An antibody Fv against a phage-associated protein from Phytoplasma australiense

How does an antibody hold on to a surface that is comfortable in water? That was the problem posed by this site on the Phage-Associated Protein of Phytoplasma australiense. Its helices and loops were rich in charged and polar side chains, and burying such groups costs energy unless new partners replace the water they lose. Every structure and outcome here was predicted by computer, and none was measured.

The target, possibly one domain of the protein, was: MQTHKIDILDVATYLINHQNKNDYTPLKLQKLVFFVYAKNLIDTNQSMFNNDFESWHYGPVSPKLYTNLPKDQKPLNYQQKIKENYDQNIFSQQEKEIMDYVIEKYGPKTATELVNITHRPNSPWERSYISQYFALNNIPDKLIQNYYSQRNRKV

The starting antibody was: VH: QVQLVQSGAEVKKPGSSVKVSCKASGYTFTSYLIHWVRQAPGQGLEWMGEIIPKVGLTDYNQRFKGRVTITADESTSTAYMELSSLRSEDTAVYYCARQIDDDDEIDMIWGQGTLVTVSS VL: DIVMTQTPLSLSVTPGQPASISCRSSQSFSSSYSPRYFHWYLQKPGQSPQLLIYEGSKRASGVPDRFSGSGSGTDFTLKISRVEAEDVGVYYCMQSNNDQRTFGQGTKLEIK

Folding the sequences together gives this model.
């Protein structure tokens, strides 16, 4: 079992602190951390943090992140400390570049636009969501890799 | 061929509501965002809101203060925009538009527009 | 409210010559990432609007490469390297914000 030095709360904190405008709601943040996870997986063939993403009605959701966020859909800011003793120096240069890429590419989009992107036909979310009628709701790395490694389906 | 066909022009009294329809064809209706944008006579464009038809998730322009409701009916491949408590300044052409967002490519397919006139 | 101010409001260009349209936001976006919030639309006479440039500089599908976008901070520019007769219409800049999306007043482009 692989132990990661970074968890999803470290990534979420980085994203909140580097948003360009005050528009990172809990719903939007869940999509952004999913795209960070997927981008790292495609670029490095390794997971950046433990994958606990599930396919929920409005796209991929980490239950760990969900339980650590406010339940309203108000934008988050640096005053809402999700993780005690956060230290941005835990990230490598490559990890920062991946997170910054996601902020640049997906940060301008609304939460609704991001949900729509995760709902594309045959997406990791859709394949996992359909199988929920068979008691399976995890979004495994293999679905993420298979979808986003195709030339016309970049993350 | 992708098309968005909107309902016909309407004349409304102040204080009433209007519901404009936008029927989609030539694509899988539930897979793409629908936006609503309006244009008052001689004026620029104003974004009203958006919807994911598959799940009903919406975002609205706060300027309308809850007067706008955007819905979709999957069975008829039709999106709707309802604007309530109409004022004379709501006189405009109302457009629906489908957003294409494939692999970092963004494009829009627009309906023909629906003129709504609000007069006493 | 974020106000988008376009200049000029009207532009008359000889065919084959370049054109430039400026757009200024009343609110500063982060200079490192501001292009991502900025888009350009064209409304040709009698037609619905069409997306031209998104996220500051990316061309929408089917948009010729004579159209280019640039800018940062509060100031953004659309350039047409060689204006053609089919380019006539009204050009709008638009900023995308989760709380508010707003268009500029429009710039009418005409052929001399």
């Amino acid at each position: 079992m692989q132990t990661h030095k970074i968890d999803i709360l470290d990534v979420a904190t980085y994203l909140i602190n580097h948003q360009n405008k005050n528009d990172y709601t809990p719903l939007k943040l869940q999509k952004l951390v999913f795209f960070v996870y997927a981008k790292n997986l495609i670029d490095t063939n390794q997971s950046m943090f433990n994958n606990d993403f599930e396919s929920w009605h409005y796209g991929p959701v980490s239950p760990k992140l969900y339980t650590n966020l406010p339940k309203d859909q108000k934008p988050l800011n640096y005053q809402q400390k999700i993780k005690e003793n956060y230290d941005q120096n835990i990230f490598s240069q490559q990890e920062k570049e991946i997170m910054d890429y996601v902020i640049e590419k997906y940060g301008p989009k609304t939460a609704t636009e991001l949900v729509n992107i995760t709902h594309r036909p045959n997406s990791p979310w859709e394949r996992s969501y359909i199988s929920q009628y068979f008691a399976l709701n995890n979004i495994p790395d293999k679905l993420i890799q298979n979808y986003y490694s195709q030339r016309n389906r970049k993350v | 061929q992708v098309q968005l066909v909107q309902s016909g022009a309407e004349v409304k009294k102040p204080g009433s509501s209007v519901k404009v329809s936008c029927k989609a064809s030539g694509y899988t209706f539930t897979s793409y965002l629908i936006h609503w944008v309006r244009q008052a006579p001689g004026q620029g464009l104003e974004w009203m809101g958006e919807i994911i038809p598959k799940v009903g998730l919406t975002d609205y322009n706060q300027r309308f203060k809850g007067r706008v409701t955007i819905t979709a009916d999957e069975s008829t491949s039709t999106a709707y925009m309802e604007l309530s408590s109409l004022r004379s300044e709501d006189t405009a052409v109302y457009y629906c538009a489908r957003q294409i967002d494939d692999d970092d490519e963004i494009d829009m397919i627009w309906g023909q527009g629906t003129l709504v006139t609000v007069s006493s | 409210d974020i106000v988008m101010t376009q200049t000029p409001l009207s532009l008359s260009v000889t065919p084959g010559q370049p054109a430039s349209i400026s757009c200024r936001s009343s609110q500063s976006f982060s200079s490192s990432y501001s292009p991502r919030y900025f888009h350009w639309y064209l409304q040709k006479p009698g037609q619905s609007p069409q997306l031209l440039i998104y996220e500051g500089s990316k061309r929408a599908s089917g948009v010729p490469d004579r159209f280019s976008g640039s800018g940062s901070g509060t100031d953004f520019t659309l350039k047409i390297s060689r204006v053609e007769a089919e380019d006539v219409g009204v050009y709008y800049c638009m900023q995308s914000n989760n709380d508010q999306r707003t268009f500029g007043q429009g710039t009418k482009l005409e052929i001399k």

Numbering ran sequentially along each chain and followed no antibody scheme. In the starting model, heavy CDR-H1 and CDR-H2 covered the target helix around Thr112, Glu113 and Asn116. The acidic CDR-H3 reached target Lys109 and Arg120, while the light chain met Asp23, Glu104, Pro108 and Glu113. Each mutant was made from the current lead, initially this design, and compared with it.

We began with heavy D103T in CDR-H3. Asp103 formed a salt bridge with target Arg120, rested against Asn152 and Arg153, and hydrogen-bonded to the backbone of Lys154. The mutant scored below the current lead. It had no reliable bound arrangement from which to read new contacts, but losing a negative charge in so basic a patch was a plausible cause.

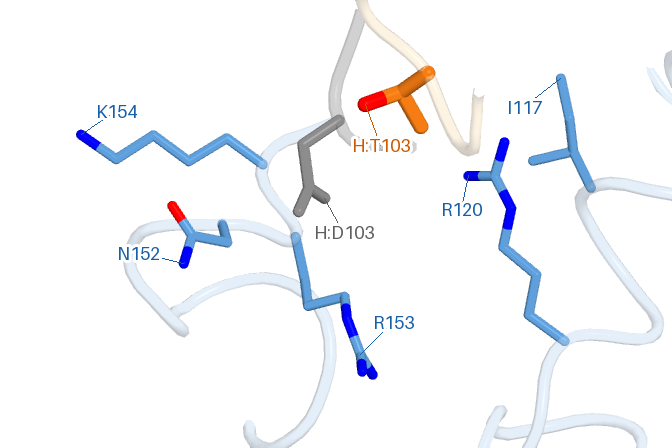
Heavy D103T is shown near target Arg120, Asn152, Arg153 and Lys154, with the old side chain gray, the new one orange and target residues blue. Here and below, any dashes link polar atoms that lie close in one sampled model; the text follows the consensus of the predictions, so the two can differ.

Light N98K changed a CDR-L3 asparagine that touched and hydrogen-bonded to target Asp23. The result was a predicted loss, with the antibody's placement uncertain. Lysine might seem a natural partner for aspartate, but it may have been too long to stand in for the compact amide.

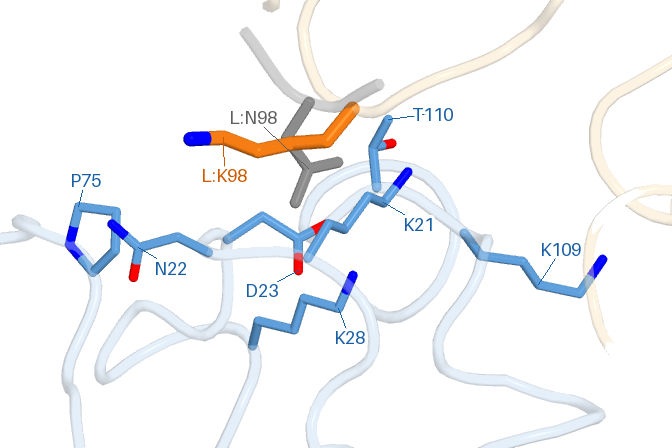
Light N98K is shown with target Lys21, Asp23, Lys28 and Lys109.

Heavy L33F and light Y37H came together. Heavy Leu33, in CDR-H1, lay against target Thr112, Glu113 and Asn116, and light Tyr37, in CDR-L1, against Pro108. This pair scored below the current lead and gave no trustworthy complex. A rigid phenyl ring might have crowded the helix, though this mutant alone could not separate the two mutations.

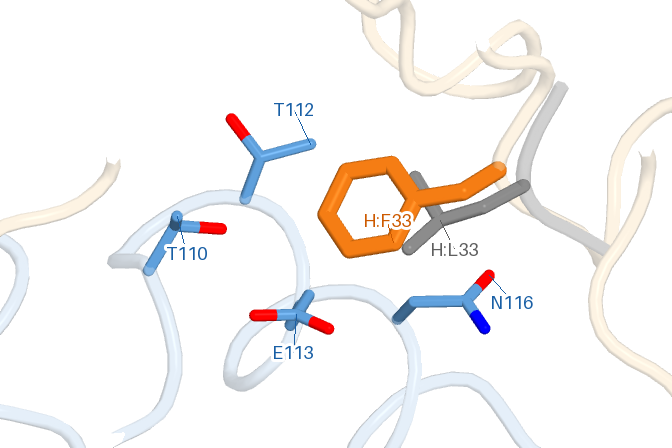
Heavy L33F is overlaid on the earlier pose beside target Thr112, Glu113 and Asn116.

Light N97R replaced a CDR-L3 asparagine that only grazed target Lys21. A predicted loss followed. The new contacts could not be established, but placing arginine beside a lysine may have introduced repulsion.

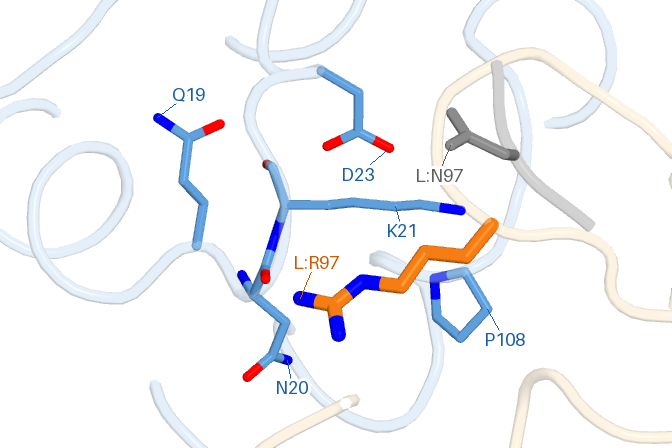
Light N97R is overlaid on the earlier pose near target Asn20, Lys21 and Asp23.

In CDR-H2, heavy V55H altered a valine nestled against target His57 and Tyr58. It scored below the current lead, without a dependable binding geometry. Perhaps those rings accommodated a small nonpolar neighbor more easily than a larger, polar imidazole.

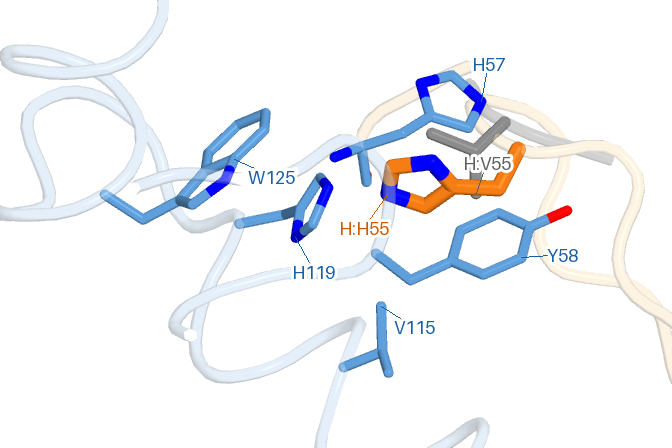
Heavy V55H is overlaid on the earlier pose among target His57, Tyr58 and His119.

Heavy D104Y exchanged a CDR-H3 aspartate that had no consistent contact with the target. The mutation brought a predicted loss and an uncertain complex. Direct contacts did not explain this, although the acid may have contributed longer-range attraction to nearby target lysines.

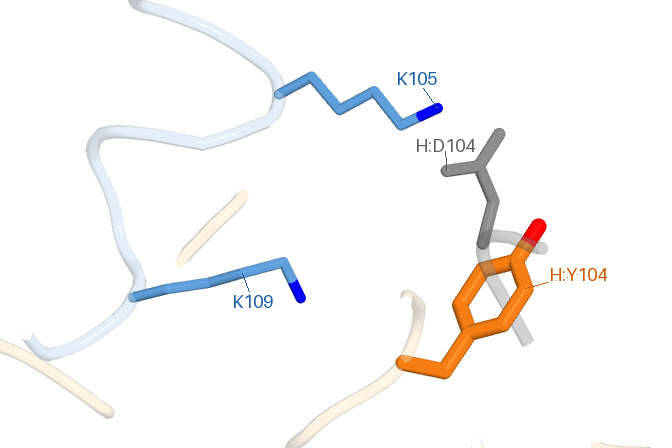
Heavy D104Y is overlaid on the earlier pose near target Lys105 and Lys109.

The next mutant combined heavy L33Y, at the leucine lying on target Thr112, Glu113 and Asn116, with light S96K, at a CDR-L3 serine that brushed Pro108. Together they scored below the current lead, and the antibody could not be placed reliably. Both mutations added bulk and one added charge, so either could have been responsible.

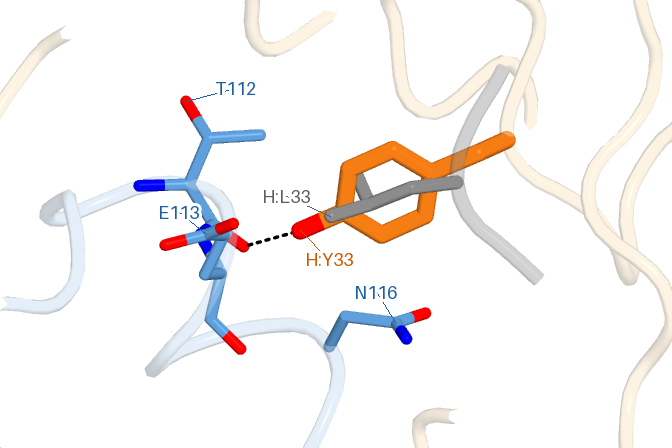
Heavy L33Y is shown beside target Thr112, Glu113 and Asn116.

Heavy L33S shortened that same helix-facing leucine, while heavy D102Y replaced a CDR-H3 aspartate in marginal contact with target Arg120. The outcome was a predicted loss, with no clear bound structure. Serine may have given up useful packing, or tyrosine may have cost the loop a helpful charge; the two effects were not separated.

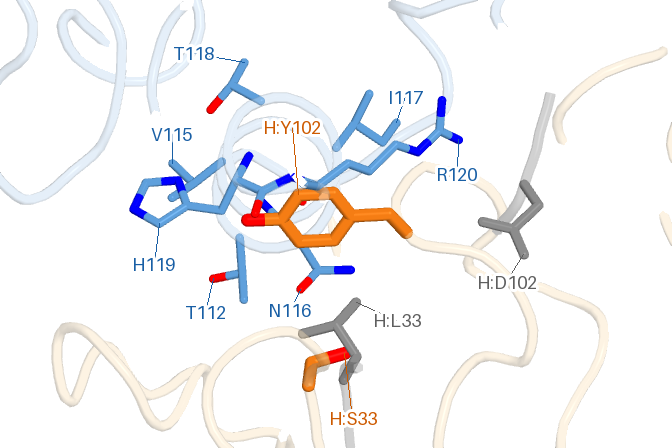
Heavy L33S and D102Y are overlaid on the earlier pose near target Thr112, Asn116 and Arg120.

Light D99N turned an acid into an amide at a CDR-L3 position lacking any stable target partner. This mutant scored below the current lead. Its geometry was unresolved, and the contacts offered no explanation. Since the two side chains were nearly the same shape, charge or hydrogen bonding within the loop may have mattered.

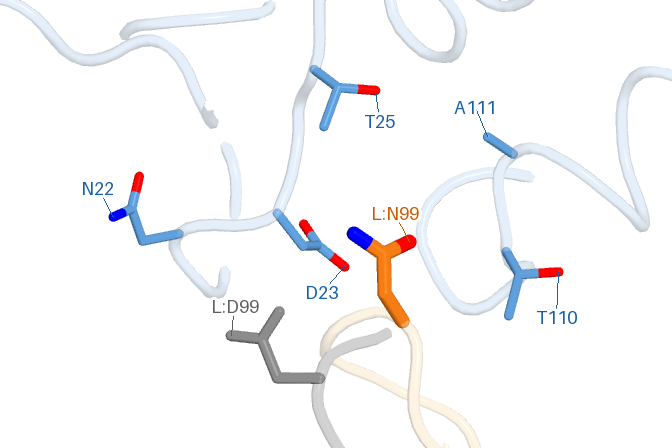
Light D99N is overlaid on the earlier pose near target Asp23, Thr110 and Ala111.

Light Y37H was then tried alone, changing the tyrosine that leaned on target Pro108. It scored about level with the current lead and was not kept. Histidine still lay against Pro108, so one ring apparently substituted for another. Elsewhere, the backbone of heavy Thr58 gained a hydrogen bond to target Thr112, and heavy Glu105 a salt bridge to Lys109, without net benefit. This pointed to heavy L33F as the likelier culprit in the earlier pair.

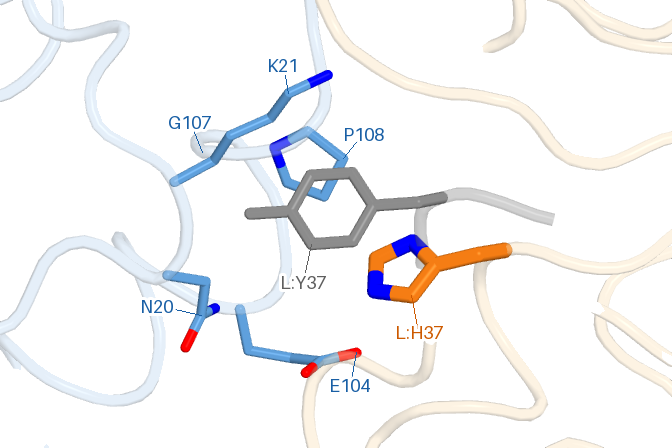
Light Y37H is shown with target Glu104, Gly107 and Pro108.

Heavy E50D shortened a CDR-H2 glutamate that hydrogen-bonded to target Thr110, touched Thr112 and sat near the like charge of Glu113. The prediction was a loss, and no convincing complex emerged. Aspartate kept the negative charge but probably lacked the reach to engage the threonines.

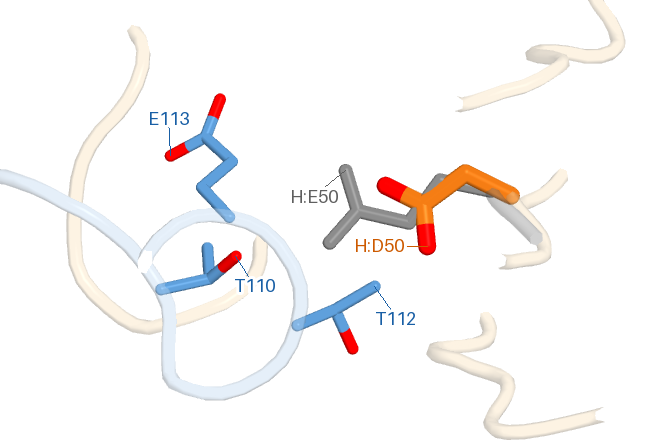
Heavy E50D is shown with target Thr110, Thr112 and Glu113.

Light Y37S put serine in place of the tyrosine resting on target Pro108. It scored far above the current lead and took its place. Serine scarcely reached Pro108, and the other changes appeared in CDR-H3. Heavy Asp103 gained a salt bridge to target Lys105 and contact with Lys154, while leaving Arg153. Both heavy Asp101 and Asp103 lost their salt bridges to target Arg120, and Asp101 came near the like-charged Glu113.

That mixed exchange did not readily explain so large a predicted gain. Because histidine had made little difference, one reading was that removing the ring altogether let the antibody settle differently on the target.

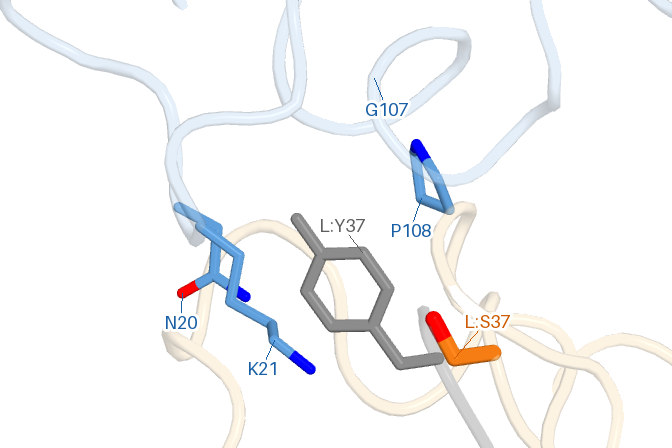
Light Y37S is shown with target Asn20, Lys21, Gly107 and Pro108.

On that background, heavy I52V trimmed a CDR-H2 isoleucine in contact with target Thr112, Val115 and Asn116. This gave a predicted gain, and the mutant became the current lead. Valine kept the same partners. Heavy Glu50 gained a hydrogen bond to target Thr112 and was no longer close to Glu113, the backbone of heavy Ser31 bonded to Asn116, and heavy Lys54 met His119. Light Tyr33 lost contact with target Ile103, and light Asn98 a backbone hydrogen bond to Pro108. The smaller side chain may have let the heavy chain sit more comfortably along the helix.

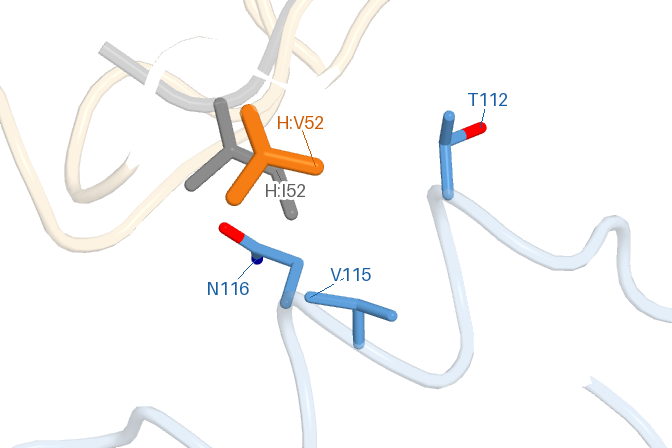
Heavy I52V is shown against target Thr112, Val115 and Asn116.

With both mutations retained, heavy F29S in CDR-H1 was paired with light S30Y in CDR-L1. Heavy Phe29 had no persistent target contact, and light Ser30 hydrogen-bonded to target Asn20. The mutant scored above the current lead, and both mutations were kept. Light Tyr30 now lay against target Lys21, while heavy Ser29 just skimmed Pro121. Heavy Ser31 traded its backbone hydrogen bond for side-chain bonds and packing with target Asn116. Heavy Glu50 lost its bond to target Thr110, and heavy Val52 its contact with Val115. An aromatic ring along the lysine's hydrocarbon stem could have helped, as could a repositioned CDR-H1, but neither mutation was tested alone.

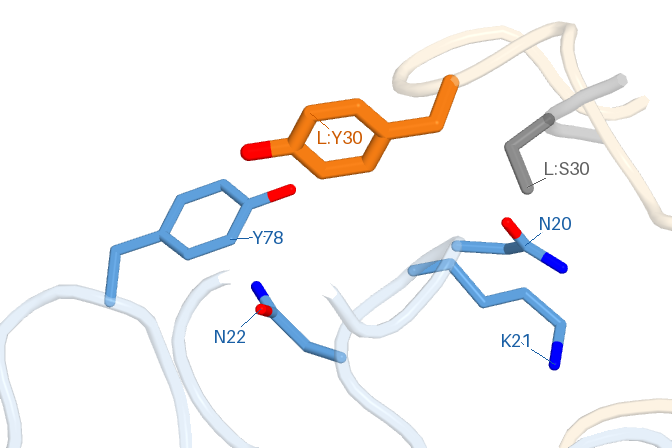
Light S30Y is shown near target Asn20, Lys21 and Asn22, with the old binder overlaid on the new pose.

The best design overall therefore carried heavy F29S and I52V with light S30Y and Y37S. It scored far above the start, and its interface was predicted with confidence.

Its sequence was: VH: QVQLVQSGAEVKKPGSSVKVSCKASGYTSTSYLIHWVRQAPGQGLEWMGEIVPKVGLTDYNQRFKGRVTITADESTSTAYMELSSLRSEDTAVYYCARQIDDDDEIDMIWGQGTLVTVSS VL: DIVMTQTPLSLSVTPGQPASISCRSSQSFYSSYSPRSFHWYLQKPGQSPQLLIYEGSKRASGVPDRFSGSGSGTDFTLKISRVEAEDVGVYYCMQSNNDQRTFGQGTKLEIK

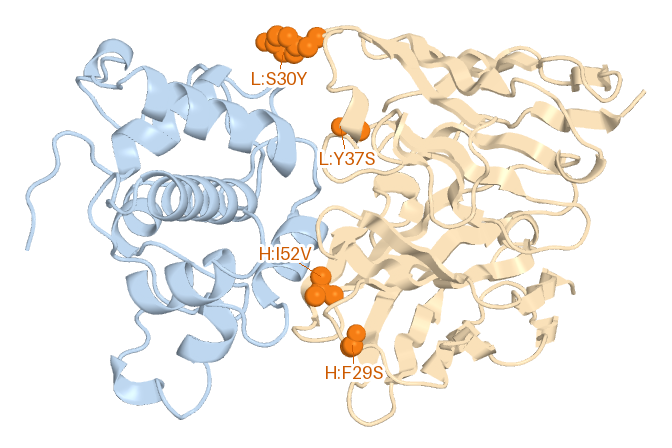
The whole final complex is shown with the target pale blue, the binder pale orange and side chains that differ from the start as orange spheres.

So what did this target want? At the central helix, the predictions favored modest aliphatic side chains: heavy Leu33, Val52 and Leu57 around target Thr112, with heavy Val55 against neighboring His57 and Tyr58. Polar partners surrounded them, with heavy Ser31 at target Asn116, heavy Glu50 at Thr112, and heavy Gln99 and light Arg101 at Glu113.

Farther out, the favored design matched charges. Heavy Asp101, Asp102 and Asp104 faced the target's basic patch of Lys105, Lys109, Arg120 and Arg153, assisted by light Glu55, while heavy Lys54 and light Arg36 paired with target Glu126 and Glu104. Light Tyr30 and Asn97 met target Lys21, and light Asn98 met Asp23. Several of these roles rested on modelled contacts alone. The clearest isolated preferences were for a small serine at light 37 and valine at heavy 52.

The predictions argued against removing the acids at heavy 103, heavy 104 or light 99, shortening heavy Glu50, putting histidine at heavy 55, or adding long positive side chains at light 97 or 98. Replacing heavy Leu33 also looked unfavorable, although it was only ever changed alongside another residue.